Side-chain changes in a minibinder against a DUF86 domain-containing protein

The target was a DUF86 domain-containing protein, with this sequence: MRSMSEMSILQRLEFLTMKARQAVDRTSHITSHHDFLCSPDNMDLFDATVLRVQVTGEMLKQIEDITQGQLLTPYYPQIPWRAIFGLRNVISHEYAMVDPEEFFRILKTDLPELLIVLDNIITDFRAGRFNNKFIQ

The starting design was this 81-residue minibinder: YGGFTPEQTAILERVDRWLAESIANKAVVKAQLKELKKQGKTGTMEYRILYLQFLTDKAEIPYLKKYKKNLIKAFRAINAQ

A model of the two together, with the target as the first chain:
């Protein structure tokens, strides 16, 4: 795998979308926010899932910075990108508790909706919509 | 997987793929973190994103191993009825 510093915008989108999809797919057997907290085993899954959501938010913020705000909001205004960038702070720097009910909603509702848009962005890149404006 | 239905087998194989993916990614990311540390780049966003990926895999690998064992036990109990 290339270093992250060498990845194109499209490669970054593909990678972060894979991580977001893993968060959704690997929790398909979790049906309630209580399930995350009721056993040590599910707490390990919860931790991994929160971290995947953080990676997604960090990489989207990275894309926002690289594109100088000219890609995500202007072309895909249906997503509240400012809130999505906030996903990188889901676990605060000293374990401020994530609200499990809010996180469960992010996981089961918000993230699947984001994935639909992310797939559309990837399709638009592959179809040449941006005339190579965001190659780097 | 001997003795399991096709549906049970598909579930177990999916968990195997998830486990293999996490093990492989952890190894790749660990090597990348080591290289960035040698370059003095531990304060960068690239390092932080890789470190989060490392922690993700570290947390999930033991979960998936135990989840698979528990699924096998459950499927065997179902199949014995």
């Amino acid at each position: 795998m290339r270093s992250m510093s060498e990845m194109s915008i499209l490669q970054r989108l593909e990678f972060l979308t894979m991580k977001a999809r893993q968060a959704v797919d690997r929790t398909s057997h979790i049906t309630s926010h209580h399930d995350f907290l009721c056993s040590p085993d599910n707490m390990d899954l919860f931790d991994a899932t929160v971290l995947r959501v953080q990676v997604t938010g960090e990489m989207l913020k990275q894309i926002e910075d690289i594109t100088q705000g000219q890609l995500l909001t202007p072309y895909y205004p249906q997503i509240p990108w400012r809130a999505i960038f906030g996903l990188r702070n889901v676990i605060s720097h000293e374990y401020a508790m994530v609200d499990p009910e809010e996180f469960f909603r992010i996981l089961k509702t918000d993230l699947p909706e984001l994935l639909i848009v992310l797939d559309n962005i990837i399709t638009d890149f592959r179809a040449g919509r941006f005339n190579n404006k965001f190659i780097q | 997987y001997g003795g399991f239905t096709p549906e049970q087998t598909a579930i177990l194989e999916r968990v195997d793929r998830w486990l293999a993916e996490s093990i492989a990614n952890k190894a790749v990311v660990k090597a990348q973190l080591k290289e960035l540390k040698k370059q003095g780049k531990t304060g960068t966003m690239e390092y932080r994103i890789l470190y989060l990926q490392f922690l993700t895999d570290k947390a999930e690998i033991p979960y998936l191993k135990k989840y698979k064992k528990n699924l096998i036990k459950a499927f065997r109990a179902i199949n014995a009825q």

All structures and binding effects described here were predicted by computation rather than measured.

The first step changed S to F at position 22, in the binder's first helix, and predicted affinity was lower. The serine had made a hydrogen bond to the target's R26, and with phenylalanine the binder could not be placed on the target with confidence. A phenyl ring cannot replace that bond and needs far more room, so either lost polarity or crowding may have been responsible. The starting design remained the best design so far.

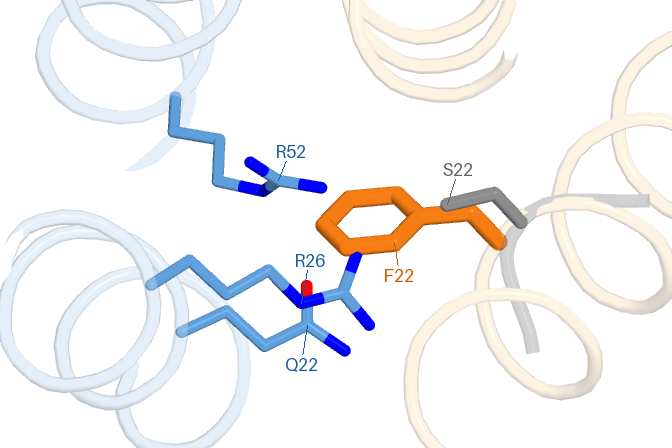
S to F at position 22, laid onto the earlier design's pose, with the old side chain gray, the new one orange and target residues Q22, R26 and R52 blue. Dashes in these pictures mark polar contacts in a single prediction; only those that persist from model to model count as bonds in the text.

In step two, A to S at position 59 left predicted affinity about the same. This alanine, in the binder's second helix, had only grazed the target's D44, D47 and A48. Serine added a hydrogen bond to the backbone of D44. A hydroxyl group gives up bonds to water when it bonds to a protein, which may be why the new contact brought no clear gain. The alanine stayed.

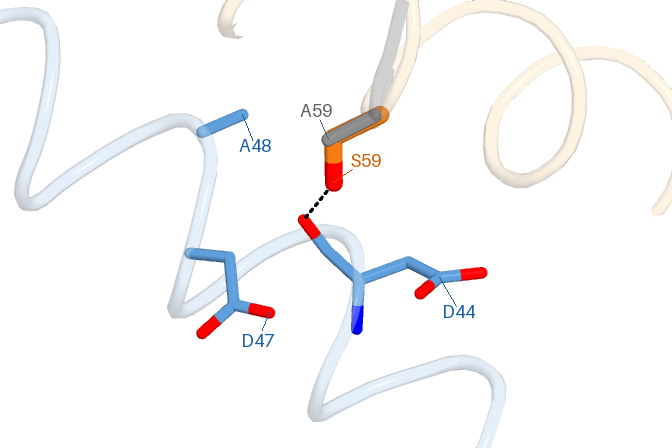
A to S at position 59, beside target residues D44, D47 and A48.

Step three, N to T at position 70, also made little difference to predicted affinity. Farther along the second helix, the asparagine had brushed the target's D41, while threonine had no lasting contact with the target. Probably there had been little to lose here, and the mutation was not kept.

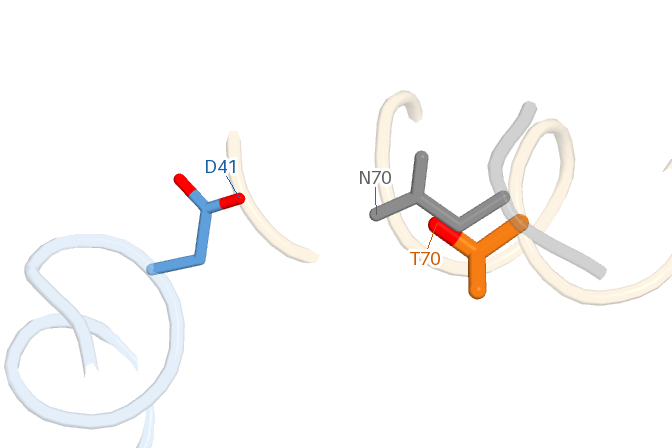
N to T at position 70, with the target's D41.

With E to Q at position 46 in step four, predicted affinity was essentially unchanged. The glutamate, in the second helix, had rested against the target's M4 and S5 and hydrogen-bonded to their backbone. Glutamine is a neutral residue of similar shape, so the charge may have been dispensable. The variant's placement was uncertain, however, which left that reading tentative. The binder kept E46.

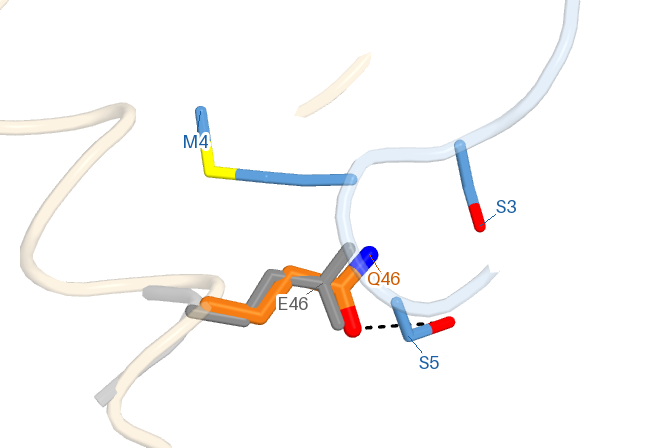
E to Q at position 46, near target residues S3, M4 and S5.

Step five changed W to E at position 18 and lowered predicted affinity. From the first helix, the tryptophan had laid its broad ring against the target's D25 and R26. No reliable arrangement emerged for the glutamate variant. It plausibly gave up packing surface while bringing a negative charge close to the target's acidic D25, and it was set aside.

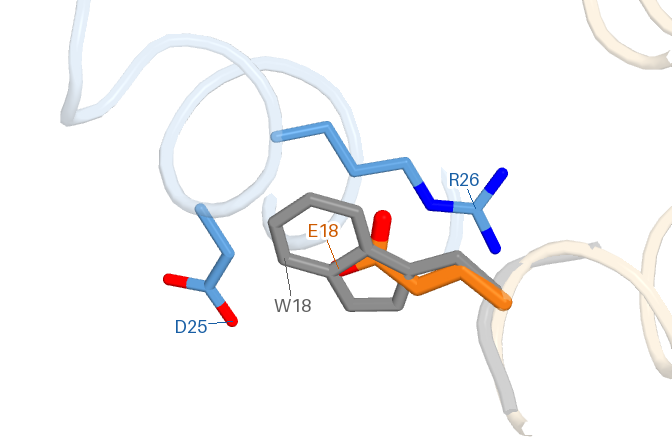
W to E at position 18, overlaid on the earlier design's pose, with target residues D25 and R26.

In step six, I to K at position 49 gave a lower predicted affinity. This second-helix isoleucine had nestled among the target's M4, E58 and M59, and the lysine variant had no well-defined position on the target. Although E58 offered an opposite charge, the methionines made this a largely greasy spot, where burying a charged amine would probably be costly. Isoleucine was retained.

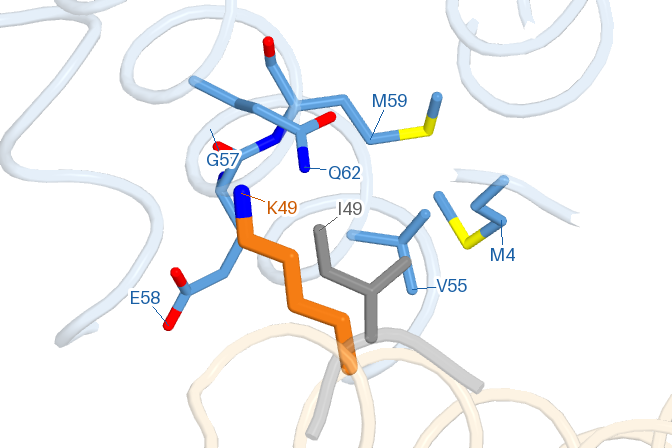
I to K at position 49, laid onto the earlier design's pose, among target residues M4, V55, E58, M59 and Q62.

Step seven was Y to W at position 63, and predicted affinity fell. The tyrosine, in the second helix, had hydrogen-bonded to the target's H29 while lying against D41 and L45. How the tryptophan variant sat was unclear. Tryptophan is still aromatic, but it is wider and lacks the hydroxyl, so the result suggested that this site needed more than just a ring. The mutation was dropped.

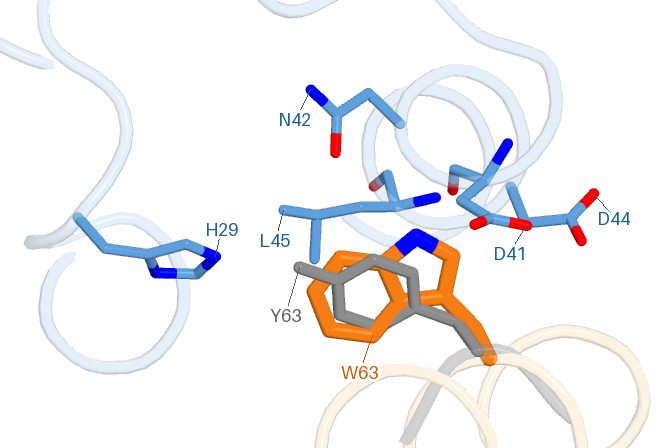
Y to W at position 63, overlaid on the earlier design's pose, with target residues H29, D41 and L45.

Step eight combined E to F at position 46 with Y to M at position 63, and predicted affinity was lower for the pair. Phenylalanine could not supply the glutamate's hydrogen bonding to the backbone of the target's M4 and S5, and methionine lacked the hydroxyl that had reached the target's H29. The modelled complex was unreliable, and neither mutation was tried alone, so the loss could not be assigned to either. Both were discarded.

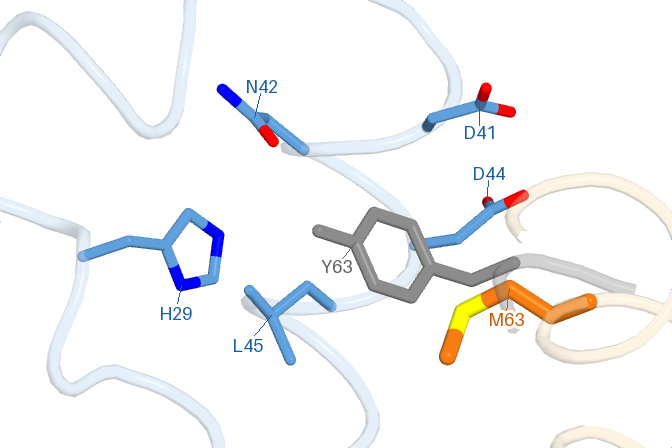
Y to M at position 63, near target residues H29, D41 and L45.

In step nine, R to F at position 48 raised predicted affinity. The arginine, in the second helix, had formed a salt bridge with the target's E58, whereas phenylalanine made only light contact with the target's Q54 and E58. These contacts did not explain the gain, though in general a salt bridge exposed to water can be worth less than it appears. The F48 variant became the best design so far.

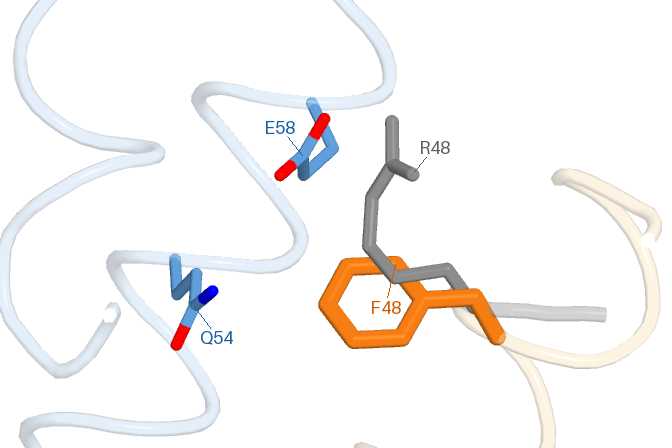
R to F at position 48, beside the target's Q54 and E58.

Step ten changed E to K at position 21, and predicted affinity was far lower than for the best design so far. The first-helix glutamate had formed a salt bridge with the target's R26. The lysine variant could not be positioned reliably, but reversing the charge probably turned attraction into repulsion. The binder kept E21.

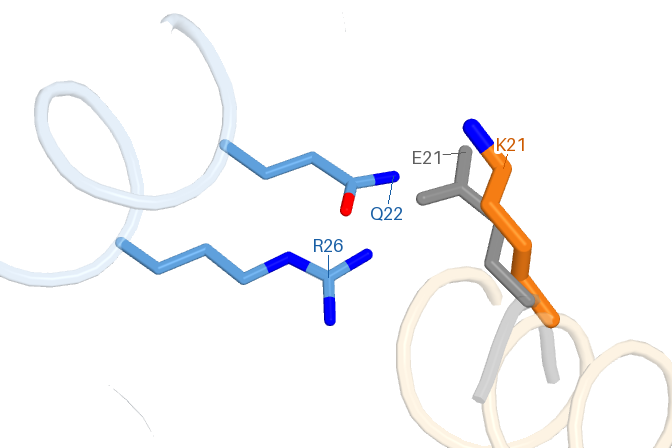
E to K at position 21, laid onto the earlier design's pose, with target residues Q22 and R26.

With Y to L at position 67 in step eleven, predicted affinity dropped sharply. This second-helix tyrosine had leaned against the target's H29, and the leucine variant's placement was in doubt. A flat aromatic ring can offer histidine a broad face, which the shorter, branched leucine may have been unable to match. Tyrosine stayed.

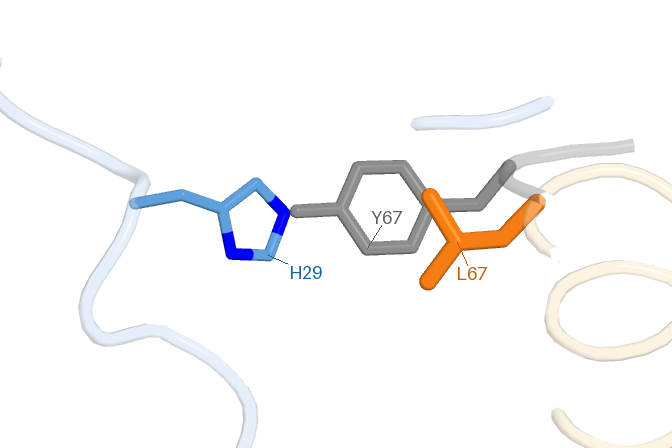
Y to L at position 67, next to the target's H29.

Step twelve, Y to D at position 63, gave a much lower predicted affinity. There was no trustworthy model of the complex. Aspartate was probably too short to reproduce the tyrosine's bond to the target's H29 or its packing against L45, and it would put a negative charge near the target's D41. The mutation was rejected, and every variant that lost this tyrosine had fared worse.

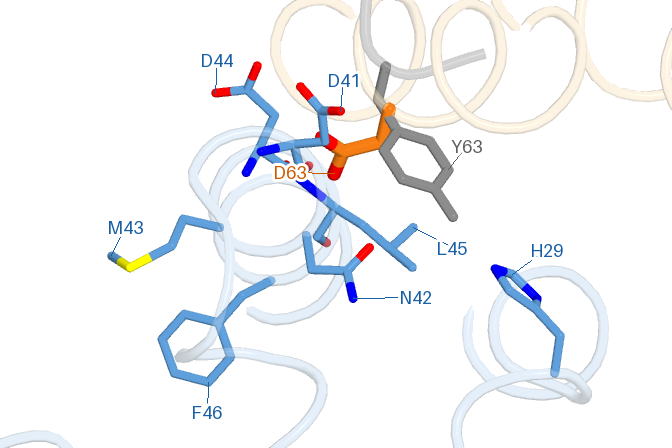
Y to D at position 63, overlaid on the earlier design's pose, with target residues H29, D41, D44 and L45.

In step thirteen, N to W at position 25 lowered predicted affinity. The asparagine, in the first helix, had only just reached the target's K19, and the tryptophan variant found no convincing fit. A light contact need not mean there is a cavity to fill, and the large ring may have been poorly accommodated beside the lysine. It was not carried forward.

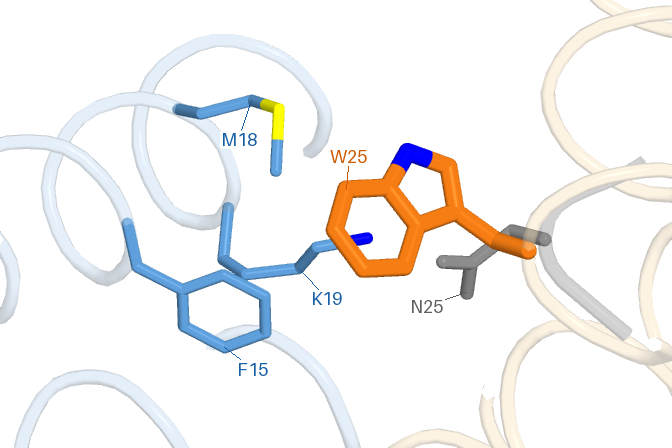
N to W at position 25, near target residues F15, M18 and K19.

Step fourteen changed Q to I at position 53, and predicted affinity was higher. In the best design so far, this second-helix glutamine had lain against the target's F15 and K19. Isoleucine kept the contact with F15 and met the target's V55 in place of K19. A hydrocarbon side chain likely suited those nonpolar neighbours better than a polar amide did. I53 was carried forward alongside F48.

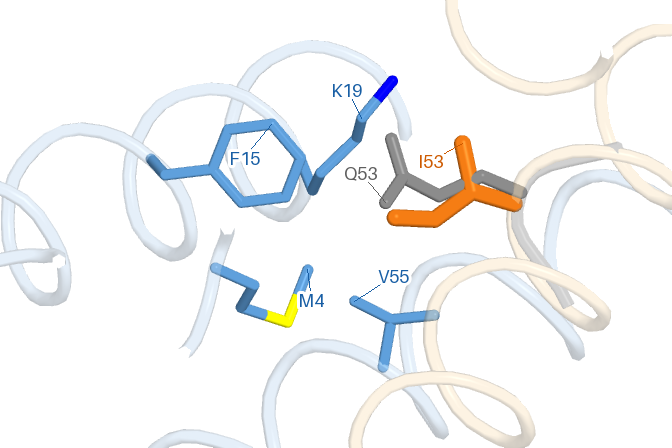
Q to I at position 53, among target residues M4, F15, K19 and V55.

After S to D at position 22 in step fifteen, predicted affinity was far lower. Serine had hydrogen-bonded to the target's R26, and an acid might have seemed a natural partner for that arginine. Yet the variant could not be placed with any certainty, and the contacts offered no explanation for so large a loss. The best design so far was unchanged.

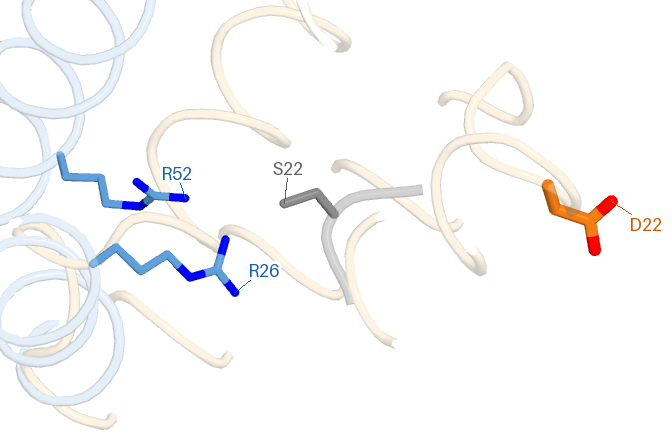
S to D at position 22, laid onto the earlier design's pose, with the target's R26 and R52.

Step sixteen, A to R at position 59, gave a higher predicted affinity. The alanine had made only glancing contact with the target's D44 and A48. Arginine lay against the target's D47 and formed a salt bridge with it. Its reach and positive charge probably let it use this acidic patch in a way the small, neutral serine of step two could not. R59 joined the best design so far.

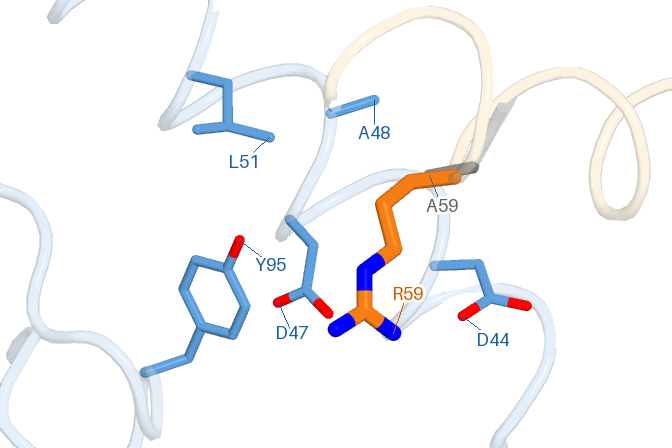
A to R at position 59, with target residues D44, D47, A48 and L51.

In step seventeen the mutation was N to E at position 25, and predicted affinity rose. The asparagine's faint contact with the target's K19 became a salt bridge, suggesting that a complementary charge served here where tryptophan's bulk had not. Elsewhere, the binder's Q32 gained a hydrogen bond to the backbone of the target's M1, and the binder's E46 gained one to the target's S3, so the benefit may not have been purely local. E25 was kept.

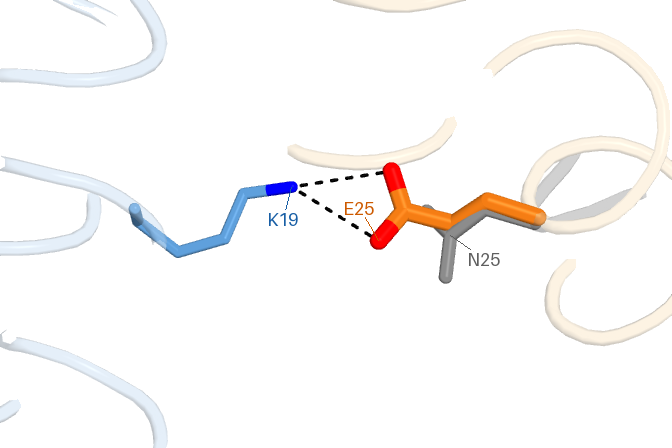
N to E at position 25, beside the target's K19.

Step eighteen paired S to D at position 22 with T to I at position 56, and predicted affinity was higher. Where serine had hydrogen-bonded to the target's R26, aspartate formed salt bridges with R26 and R52. In the second helix, threonine had touched the target's A48 and R52, while isoleucine settled against L51 and R52. The binder's E46 also gained contact with the target's S5 and lost its hydrogen bond to the backbone of M4.

The same aspartate had fared very poorly in step fifteen. Nonpolar packing by the isoleucine may have helped position the target's R52 for it, but the binder had also acquired R59 and E25 in between, and I56 was never tried alone. Neither mutation could therefore take the credit, and they went forward together.

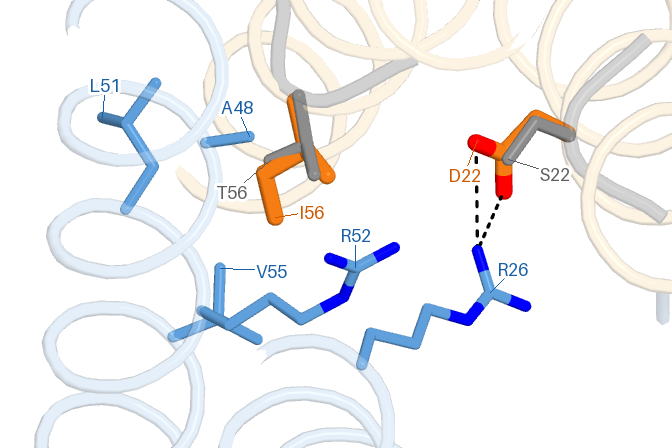
S to D at position 22 and T to I at position 56, with target residues R26, A48, L51, R52 and V55.

Step nineteen changed L to R at position 55, and predicted affinity held about level. The second-helix leucine had skimmed the target's L51, and arginine lay more fully against it, while the binder's E46 regained its hydrogen bond to the backbone of the target's M4. The arginine made no salt bridge, which may be why the closer contact brought no clear benefit. Leucine stayed.

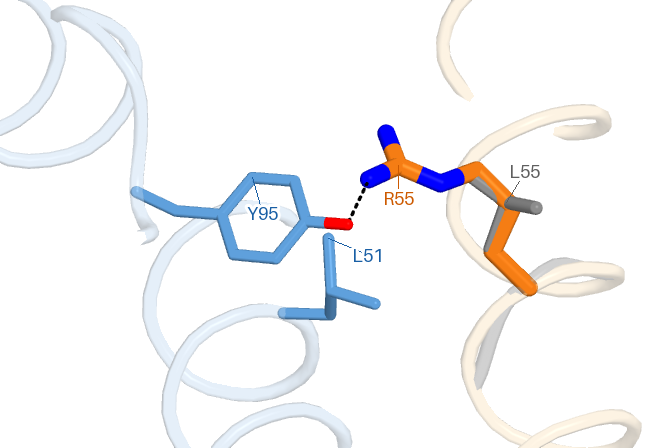
L to R at position 55, near target residues L51 and Y95.

The best design overall came from step eighteen. It carried D22, E25, F48, I53, I56 and R59, and its predicted affinity was far higher than that of the starting design, with a confidently modelled interface.

Its sequence was: YGGFTPEQTAILERVDRWLAEDIAEKAVVKAQLKELKKQGKTGTMEYFILYLIFLIDKREIPYLKKYKKNLIKAFRAINAQ

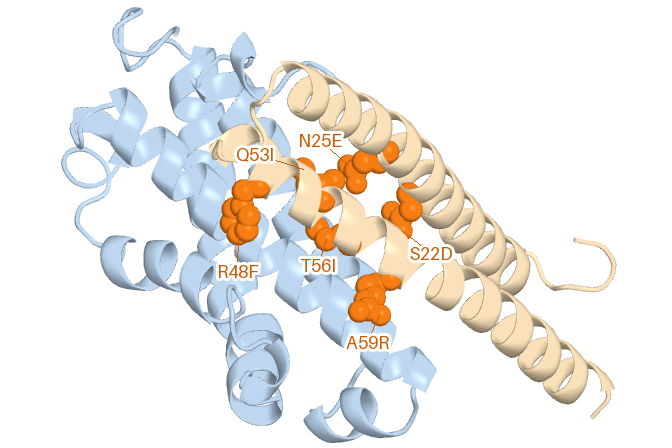
The whole final complex, with the target pale blue, the binder pale orange and the side chains that differ from the start shown as orange spheres.

Taken together, the predictions favored a binder whose two contacting helices complemented the target's charges. Acidic side chains at binder positions 21 and 60 met the target's R26, with position 60 also reaching R52. An aspartate at position 22 joined them, but was favored only in the design that also carried E25, I56 and R59. The predictions further favored a glutamate at position 25 for the target's K19 and an arginine at position 59 for its D47. The binder's K66, never varied, paired with the target's D41.

Along the second helix, they favored nonpolar side chains: isoleucine at position 49 against the target's M4 and M59, at position 53 against its F15 and V55, and, as part of a pair of mutations, at position 56 against its L51. Phenylalanine was preferred to arginine at position 48, for reasons that remained unclear. They also favored keeping the binder's W18 against the target's D25 and R26, and the binder's Y63 and Y67 beside the target's H29.

The changes to avoid, by these predictions, were replacing those three aromatic residues, putting a positive charge at position 21 or 49, introducing a bulky ring at position 22 or 25, and adding the aspartate at position 22 without its accompanying mutations.